# Fitting a nanobody to a GIY-YIG domain-containing protein

How does a binder grip a surface where exposed backbone, greasy side chains and charges lie side by side? Nonpolar groups gain from being covered, but polar groups need new partners to replace the water they lose. This is the problem posed by our target, a GIY-YIG domain-containing protein from Alphaproteobacteria, at a site made of strands, a helix and neighbouring loops.

Target sequence: MADKPTSAGHVSPPRGLKPHHPTPNYVYLIATCDAGQTRSYVGWTTDLEKRLAAHNAGTGAKSTRGRQWRLIHSEVFKTRGEAMAREYALKKDRSARRALMHAAGLDGGSV

Starting nanobody (VHH) sequence: QVQLVESGGGLVQAGDSLRLSCAASGRTFNLLSAGWFRQALGKEREFVAVIRFIGGRTYYTDSVKGRFTISRDNAKNTVYLQMNSLKPEDTAVYYCARALAIAPTGPGEEEFYNYWGQGTQVTVSS

Backbone model:
């Protein structure tokens, strides 16, 4: 029984709502969007918007300070382990990062 | 942020067609996918259709394949759901959603969608 009263007063939660329903785990690629040399950064987080804001506020990571960043690509995983494995792989794969940046319109300029 | 506005719902007869629209405004350039989900009275919300913006890959729940088509108009920041050959069991509140991230396979879990519309009612009478 998904909904007990006349259905007017209660809405069943989505099927995936269980005590251990995981927080999303994001692996993301950001790139500089200021006039300087294009740089990229790969990271993971459970809160993508908060993490991007931290990078742009200079409180994200040492290597991202002093620049303006935009989100190029993001992938979402159910588990921290999957996300950490993907983060590691993407950090090591320069050609994959270039392909993602190119797909986002960063084709040799600082854009 | 991103605001999603749905339109096109209503009351129709079985066999009719409807086209739902979902216009997005705000910071939309980072969005990687869009979807339609539906919730019938007394049931869990279910995925209906999803489109990935890069590559155009689409996904449909089995009960709508061949009848529903998801599409997008980039210039208008709008995603559509064309619903043909409507059946009474298609009666539900339809929600559009947008995501900043893609799942490794398939349409992804609904909780991975970051922005949601308010819902529009579709009622199909026999």
């Amino acid at each position: 029984m998904a909904d007990k009263p006349t259905s007017a007063g209660h809405v069943s939660p989505p099927r995936g709502l269980k005590p251990h329903h995981p927080t999303p785990n994001y692996v993301y690629l950001i790139a500089t969007c200021d006039a300087g040399q294009t740089r990229s950064y790969v990271g993971w987080t459970t809160d993508l918007e908060k993490r991007l804001a931290a990078h742009n506020a200079g409180t994200g990571a040492k290597s991202t300070r002093g620049r303006q960043w935009r989100l190029i690509h993001s992938e979402v995983f159910k588990t921290r382990g999957e996300a950490m494995a993907r983060e590691y792989a993407l950090k090591k794969d320069r050609s994959a990062r270039r392909a993602l940046m190119h797909a986002a319109g960063l084709d040799g300029g600082s854009v | 942020q991103v605001q999603l506005v749905e339109s096109g719902g209503g009351l129709v007869q079985a066999g009719d067609s409807l086209r739902l629209s979902c216009a997005a405004s705000g910071r939309t350039f980072n969005l990687l996918s869009a979807g339609w989900f539906r919730q019938a009275l007394g049931k869990e919300r279910e995925f209906v259709a999803v489109i990935r913006f890069i590559g155009g890959r689409t996904y449909y729940t089995d009960s709508v394949k061949g009848r529903f088509t998801i599409s997008r108009d980039n210039a208008k920041n709008t995603v559509y759901l064309q619903m043909n050959s409507l059946k009474p069991e298609d009666t539900a509140v339809y929600y559009c959603a947008r995501a900043l991230a893609i799942a490794p396979t398939g349409p992804g879990e609904e909780e991975f969608y970051n922005y949601w519309g308010q819902g529009t009612q579709v009622t199909v009478s026999s």

Every structure and binding outcome here is computed, not measured. Residues are numbered sequentially along each chain, not by an antibody scheme. Substitutions are always in the binder, and each round is made from and compared with the best design so far, called the current lead.

1. Is E111S/F112V affinity-enhancing, affinity-reducing or affinity-neutral? Prediction: about affinity-neutral. In the binder's CDR3 loop, E111 touches and hydrogen-bonds to target H21, while F112 lies against target P24, V76 and K78. S111 has no lasting partner, and V112 reaches only V76. The binder shifts, and its E109 stops packing against target K78, but binder L32 gains target L71 and binder I54 gains target I72 and A104. These gains may offset the losses. The starting design remains the current lead.

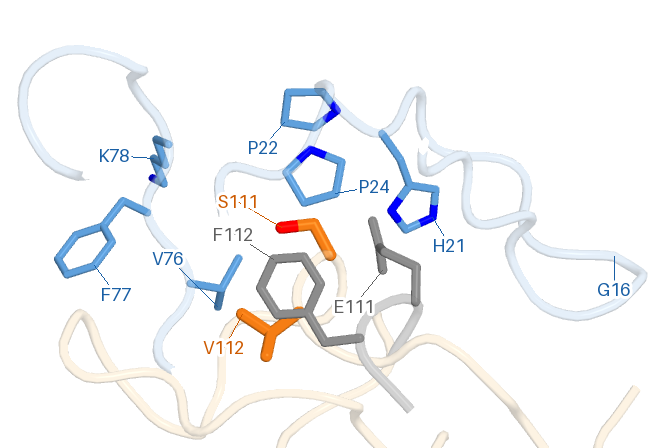
E111S/F112V near target H21, P24, V76 and K78, with old side chains in gray, new ones in orange and target residues in blue. The close-ups each come from a single predicted structure, whose polar contacts are dashed; the text follows the consensus of the predictions, so the two can differ.

2. Does E111L damage the interface? Prediction: no, it likely benefits binding. Leucine gives up the hydrogen bond to target H21 but rests against H21, P22 and P24 in the same loop. As the binder resettles, its F112 trades target P24 for F77, and its P104 gains target E75. Proline rings offer nonpolar surface, which plausibly suits leucine better than a charged glutamate. E111L is carried forward.

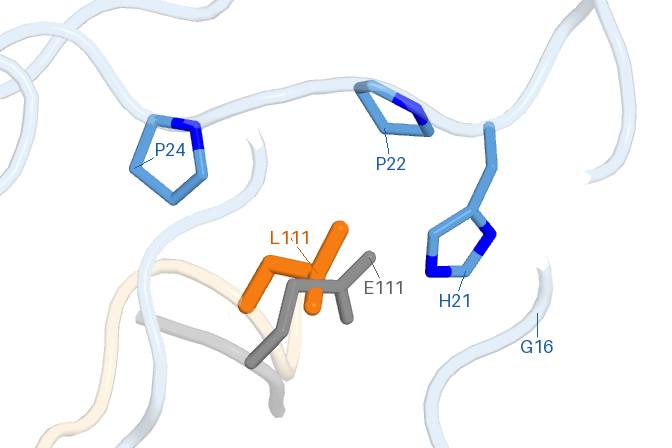
E111L beside target H21, P22 and P24.

3. Plainly put, does L111G help or harm binding? Prediction: it harms it greatly. Glycine removes the side chain that covers target H21, P22 and P24, and the binder can no longer be placed reliably. Lost packing and a floppier CDR3 are both possible causes. The current lead keeps L111.

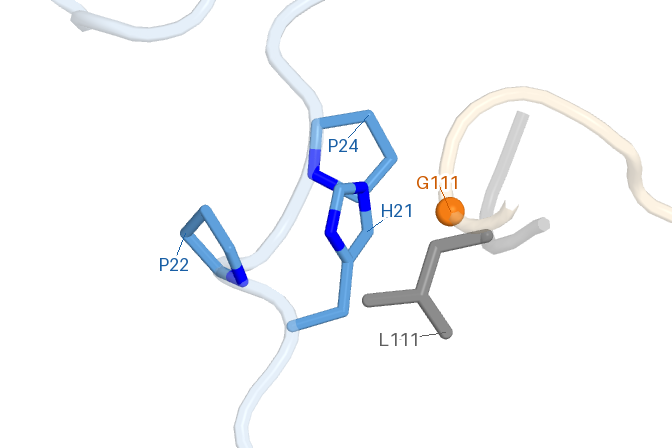
L111G with target H21, P22 and P24.

4. How would you categorise A101D? Prediction: strongly affinity-reducing. In CDR3, A101 nestles among target strand residues Y26, S74, E75 and V76. With aspartate, no trustworthy complex emerges. A larger, negative side chain probably fits poorly in this close space next to target E75. A101 stays.

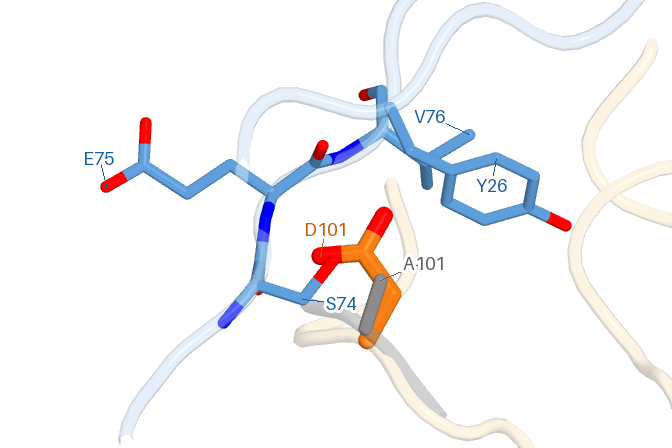
A101D laid onto the earlier design's pose, among target Y26, S74, E75 and V76.

5. Does the interface suffer from L32F/P104Q? Prediction: no, binding likely improves. In CDR1, L32 touches target H73 and S74, and in the adjusted pose the broader F32 also covers L71 and I72. In CDR3, Q104 keeps the proline's contacts with target E75 and F77 and adds a hydrogen bond to E75. Wider coverage of the strand, the new polar contact or both could be responsible. Both substitutions join the current lead.

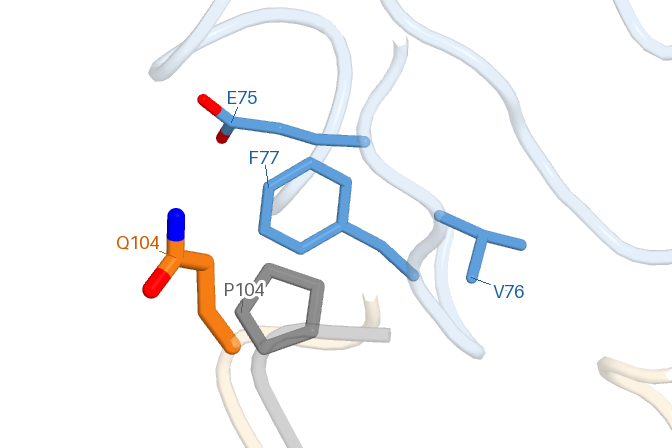
P104Q beside target E75, V76 and F77.

6. Does I102F/Y115W help or harm? Prediction: it harms binding badly. Binder I102 pairs its backbone with that of target S74 and V76, as neighbouring strands do in a sheet, and packs against target H73 and E75. In the shifted complex, F102 keeps the backbone hydrogen bonds but loses the packing. Further along CDR3, Y115 hydrogen-bonds to E49 on the target helix, which W115 merely grazes. Either a poorly fitting ring or the missing hydroxyl could explain the drop. Neither substitution is kept.

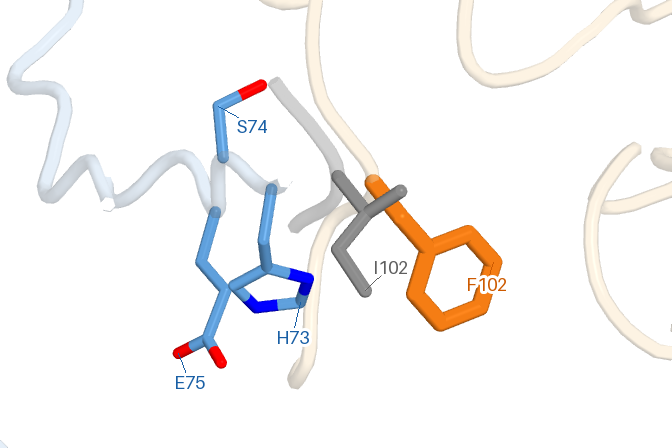
I102F along target H73, S74 and E75.

7. Does F29S/I54V enhance affinity, reduce it or leave it alone? Prediction: affinity-enhancing. Neither position 29 in CDR1 nor position 54 in CDR2 has a steady target contact, before or after. The binder moves, and its Q104 loses touch with target F77. The contacts do not explain the gain. Both substitutions are carried forward.

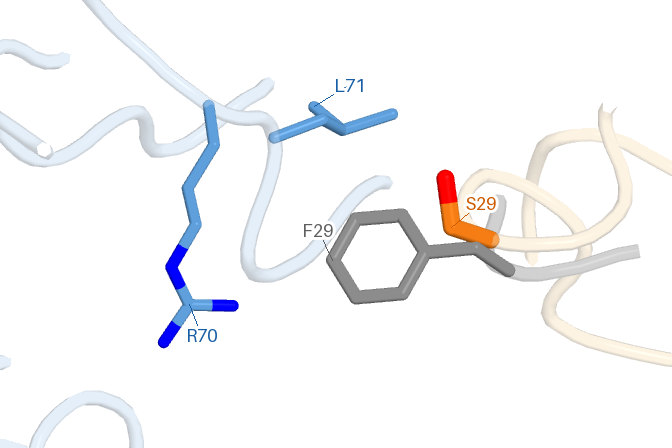
F29S with target R70 and L71.

8. Would N30W/E109I damage the interface? Prediction: yes, binding likely suffers heavily. In CDR1, N30 rests on target L71, whereas W30 lies against target helix residues E49 and L52. In CDR3, E109 forms a salt bridge with target K78, while uncharged I109 finds no regular partner. The accompanying shift separates binder Q104 from target E75 and binder L111 from target P24. Both the lost charge pair and the bulky tryptophan may contribute. The current lead stands.

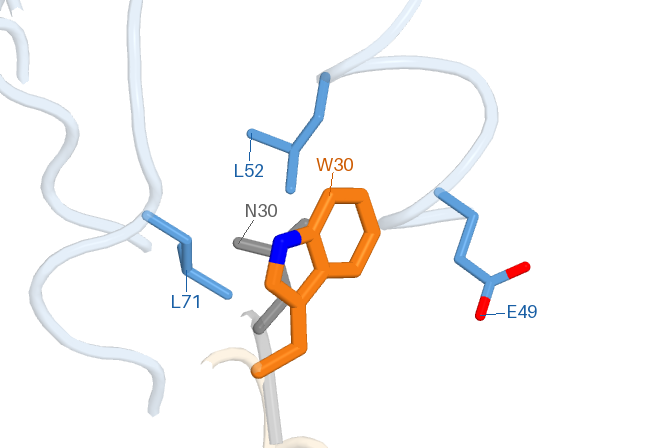
N30W with target E49, L52 and L71.

9. Is A101Q/L111H a help or a harm? Prediction: a serious harm. In the current lead, A101 sits against target Y26 and S74 to V76, and L111 now covers target P22 and P24. The variant has no dependable placement from which to read contacts. Glutamine may crowd the strand, and histidine may match the prolines less well, but their effects cannot be separated. Both are dropped.

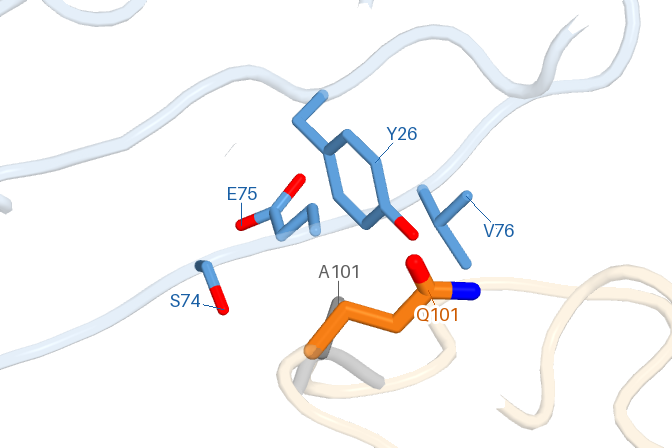
A101Q laid onto the earlier design's pose, with target Y26, S74, E75 and V76.

10. Which affinity category fits L111T/F112L? Prediction: sharply affinity-reducing. T111 touches target H21 in place of P22 and P24. F112 spans target V76, F77 and K78, but L112 reaches only V76. As the pose changes, binder Q104 moves from target E75 to F77. The smaller side chains seem to cover too little nonpolar surface. Shrinking both positions is tolerated in round 1, but that design has no L111 to lose and gains other contacts. The current lead is unchanged.

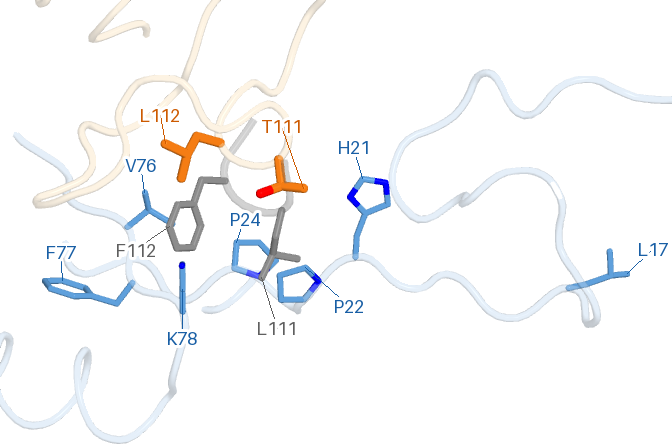
L111T/F112L near target H21, P22, P24, V76, F77 and K78.

11. Is F32H/I102L damaging to the interface? Prediction: yes, binding likely weakens a great deal. F32 lies across target L71, I72 and H73, while the more polar H32 makes no persistent contact. L102 retains the backbone pairing and the contact with target E75, but loses target H73. In the altered pose, binder L111 gains target T23 and binder Q104 leaves target E75. As in round 6, backbone bonds appear not to make up for lost side-chain contacts. F32 and I102 stay.

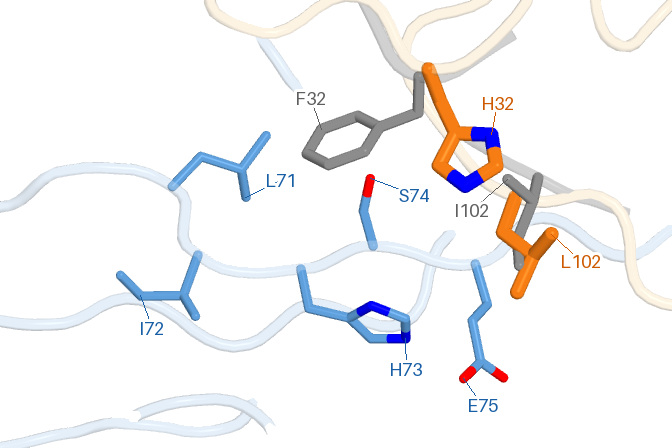
F32H/I102L along target L71, I72, H73, S74 and E75.

12. In plain terms, does L111P/Y115M help or harm? Prediction: it harms binding severely. P111 touches target H21 and P24 rather than P22 and P24, and M115 lacks the hydroxyl that bonds to target E49. The binder shifts, bringing its F112 onto target P24 and its I102 off target H73. Proline may distort CDR3, and the lost hydrogen bond may matter too, although Y115 is not tested alone. Neither substitution goes forward.

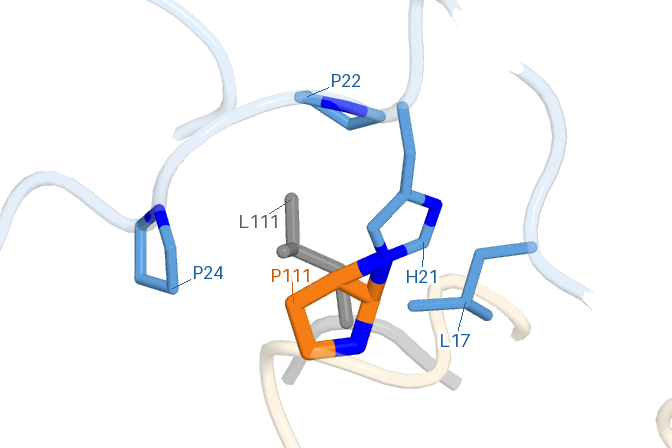
L111P near target L17, H21, P22 and P24.

13. Would you class N30K/E109W as enhancing, reducing or neutral? Prediction: strongly affinity-reducing. Binder position 30 moves from target L71 to L52. W109 still touches target K78 but cannot form the salt bridge. In the rearranged complex, binder F32 gains target S74 and binder F112 gains target P22 and P24. However, binder I102 loses its packing with target H73 and E75 and its backbone bond to V76. The extra contacts seem a poor exchange for charge and strand pairing. The current lead holds.

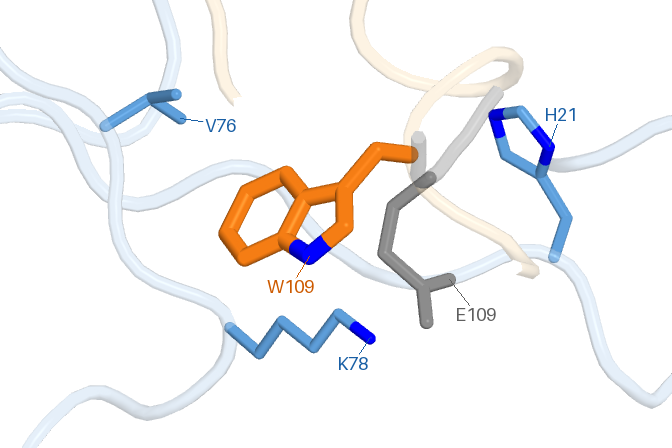
E109W with target H21, V76 and K78.

14. Can you tell whether A101S/F112Y damages the interface? Prediction: yes, binding likely suffers greatly. Each substitution adds a hydroxyl, one where A101 meets target Y26 and S74 to V76, the other where F112 meets target V76 to K78. No convincing bound arrangement results. Burying a hydroxyl without a partner is costly, which could apply at either position. Both substitutions are discarded.

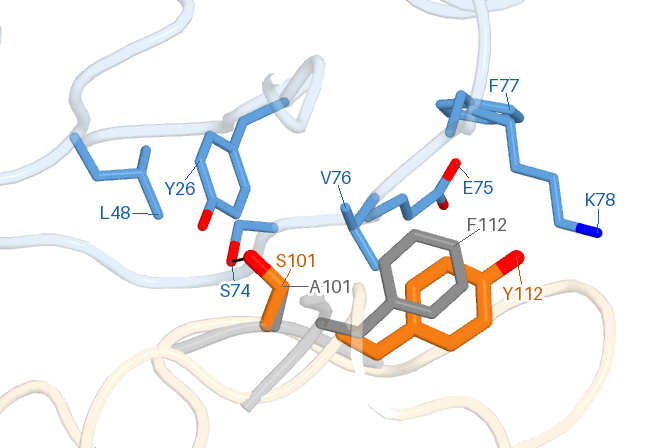
A101S/F112Y with target Y26 and S74 to K78.

15. Does E109A help binding or harm it? Prediction: it harms it greatly. Alanine has neither the charge nor the reach with which E109 engages target K78, and the binder's placement becomes uncertain. This substitution isolates position 109, suggesting that the lost salt bridge also contributes in rounds 8 and 13. E109 is retained.

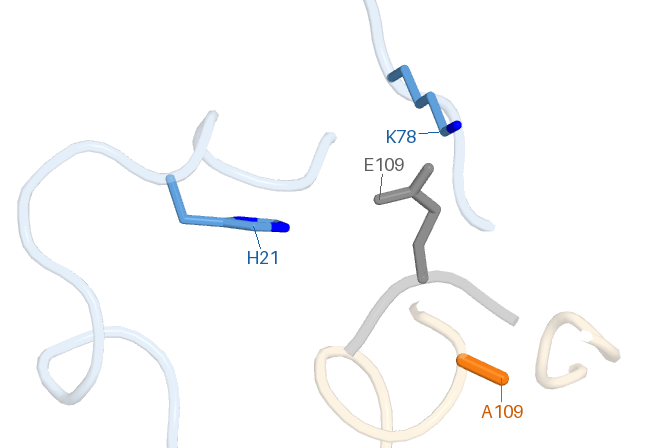
E109A with target H21 and K78.

16. Is N114G affinity-enhancing, affinity-reducing or affinity-neutral? Prediction: affinity-reducing, by a wide margin. In CDR3, N114 hydrogen-bonds to target Y26, whereas G114 has no stable contact. The pose shifts, and binder L111 picks up target T23. The lost bond, perhaps with added loop flexibility, is the likely cause. The current lead keeps N114.

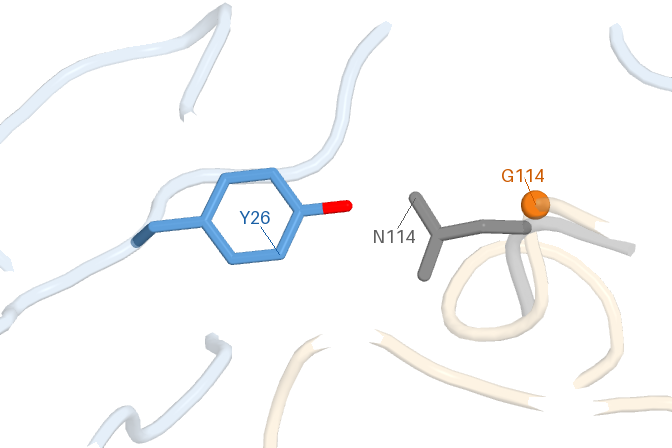
N114G beside target Y26.

The best design overall comes from round 7 and carries F29S/L32F/I54V/P104Q/E111L. It is predicted to bind far better than the starting nanobody, and its interface is modelled with confidence.

Final sequence: QVQLVESGGGLVQAGDSLRLSCAASGRTSNLFSAGWFRQALGKEREFVAVIRFVGGRTYYTDSVKGRFTISRDNAKNTVYLQMNSLKPEDTAVYYCARALAIAQTGPGEELFYNYWGQGTQVTVSS

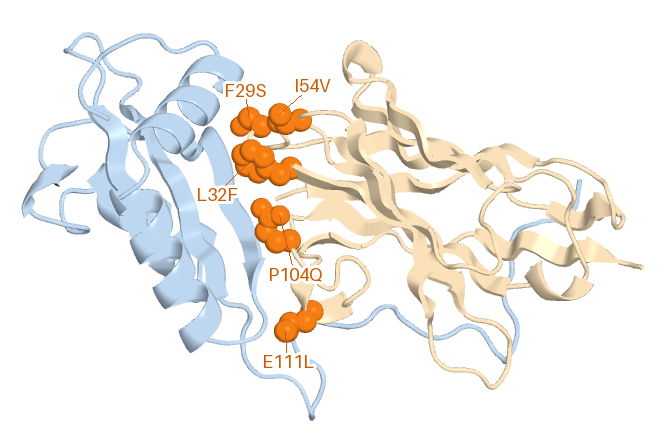
The whole final complex, with the target in pale blue, the binder in pale orange and side chains that differ from the start as orange spheres.

What does this target want from a binder? The predictions favour a CDR3 that pairs backbone to backbone with target S74 and V76, with a small alanine at binder position 101 and isoleucine at 102. Around this core they favour nonpolar cover: binder F32 on target L71 to H73, L111 on target P22 and P24, and F112 on target V76 to K78. Binder N30, L100 and Q104 add contacts with target L71, E49 and E75, respectively. The favoured polar pairs are binder E109 with target K78, binder N114 with target Y26, and binder Y115 with target E49.

The evidence is most direct at binder positions 101, 109, 111 and 114, where substitutions are tested alone. There, the predictions argue against aspartate at 101, removing the acid at 109, and glycine at 111 or 114. Paired substitutions also suggest avoiding larger side chains at 30 and 101, a polar ring at 32, a different shape at 102 and loss of the hydroxyl at 115.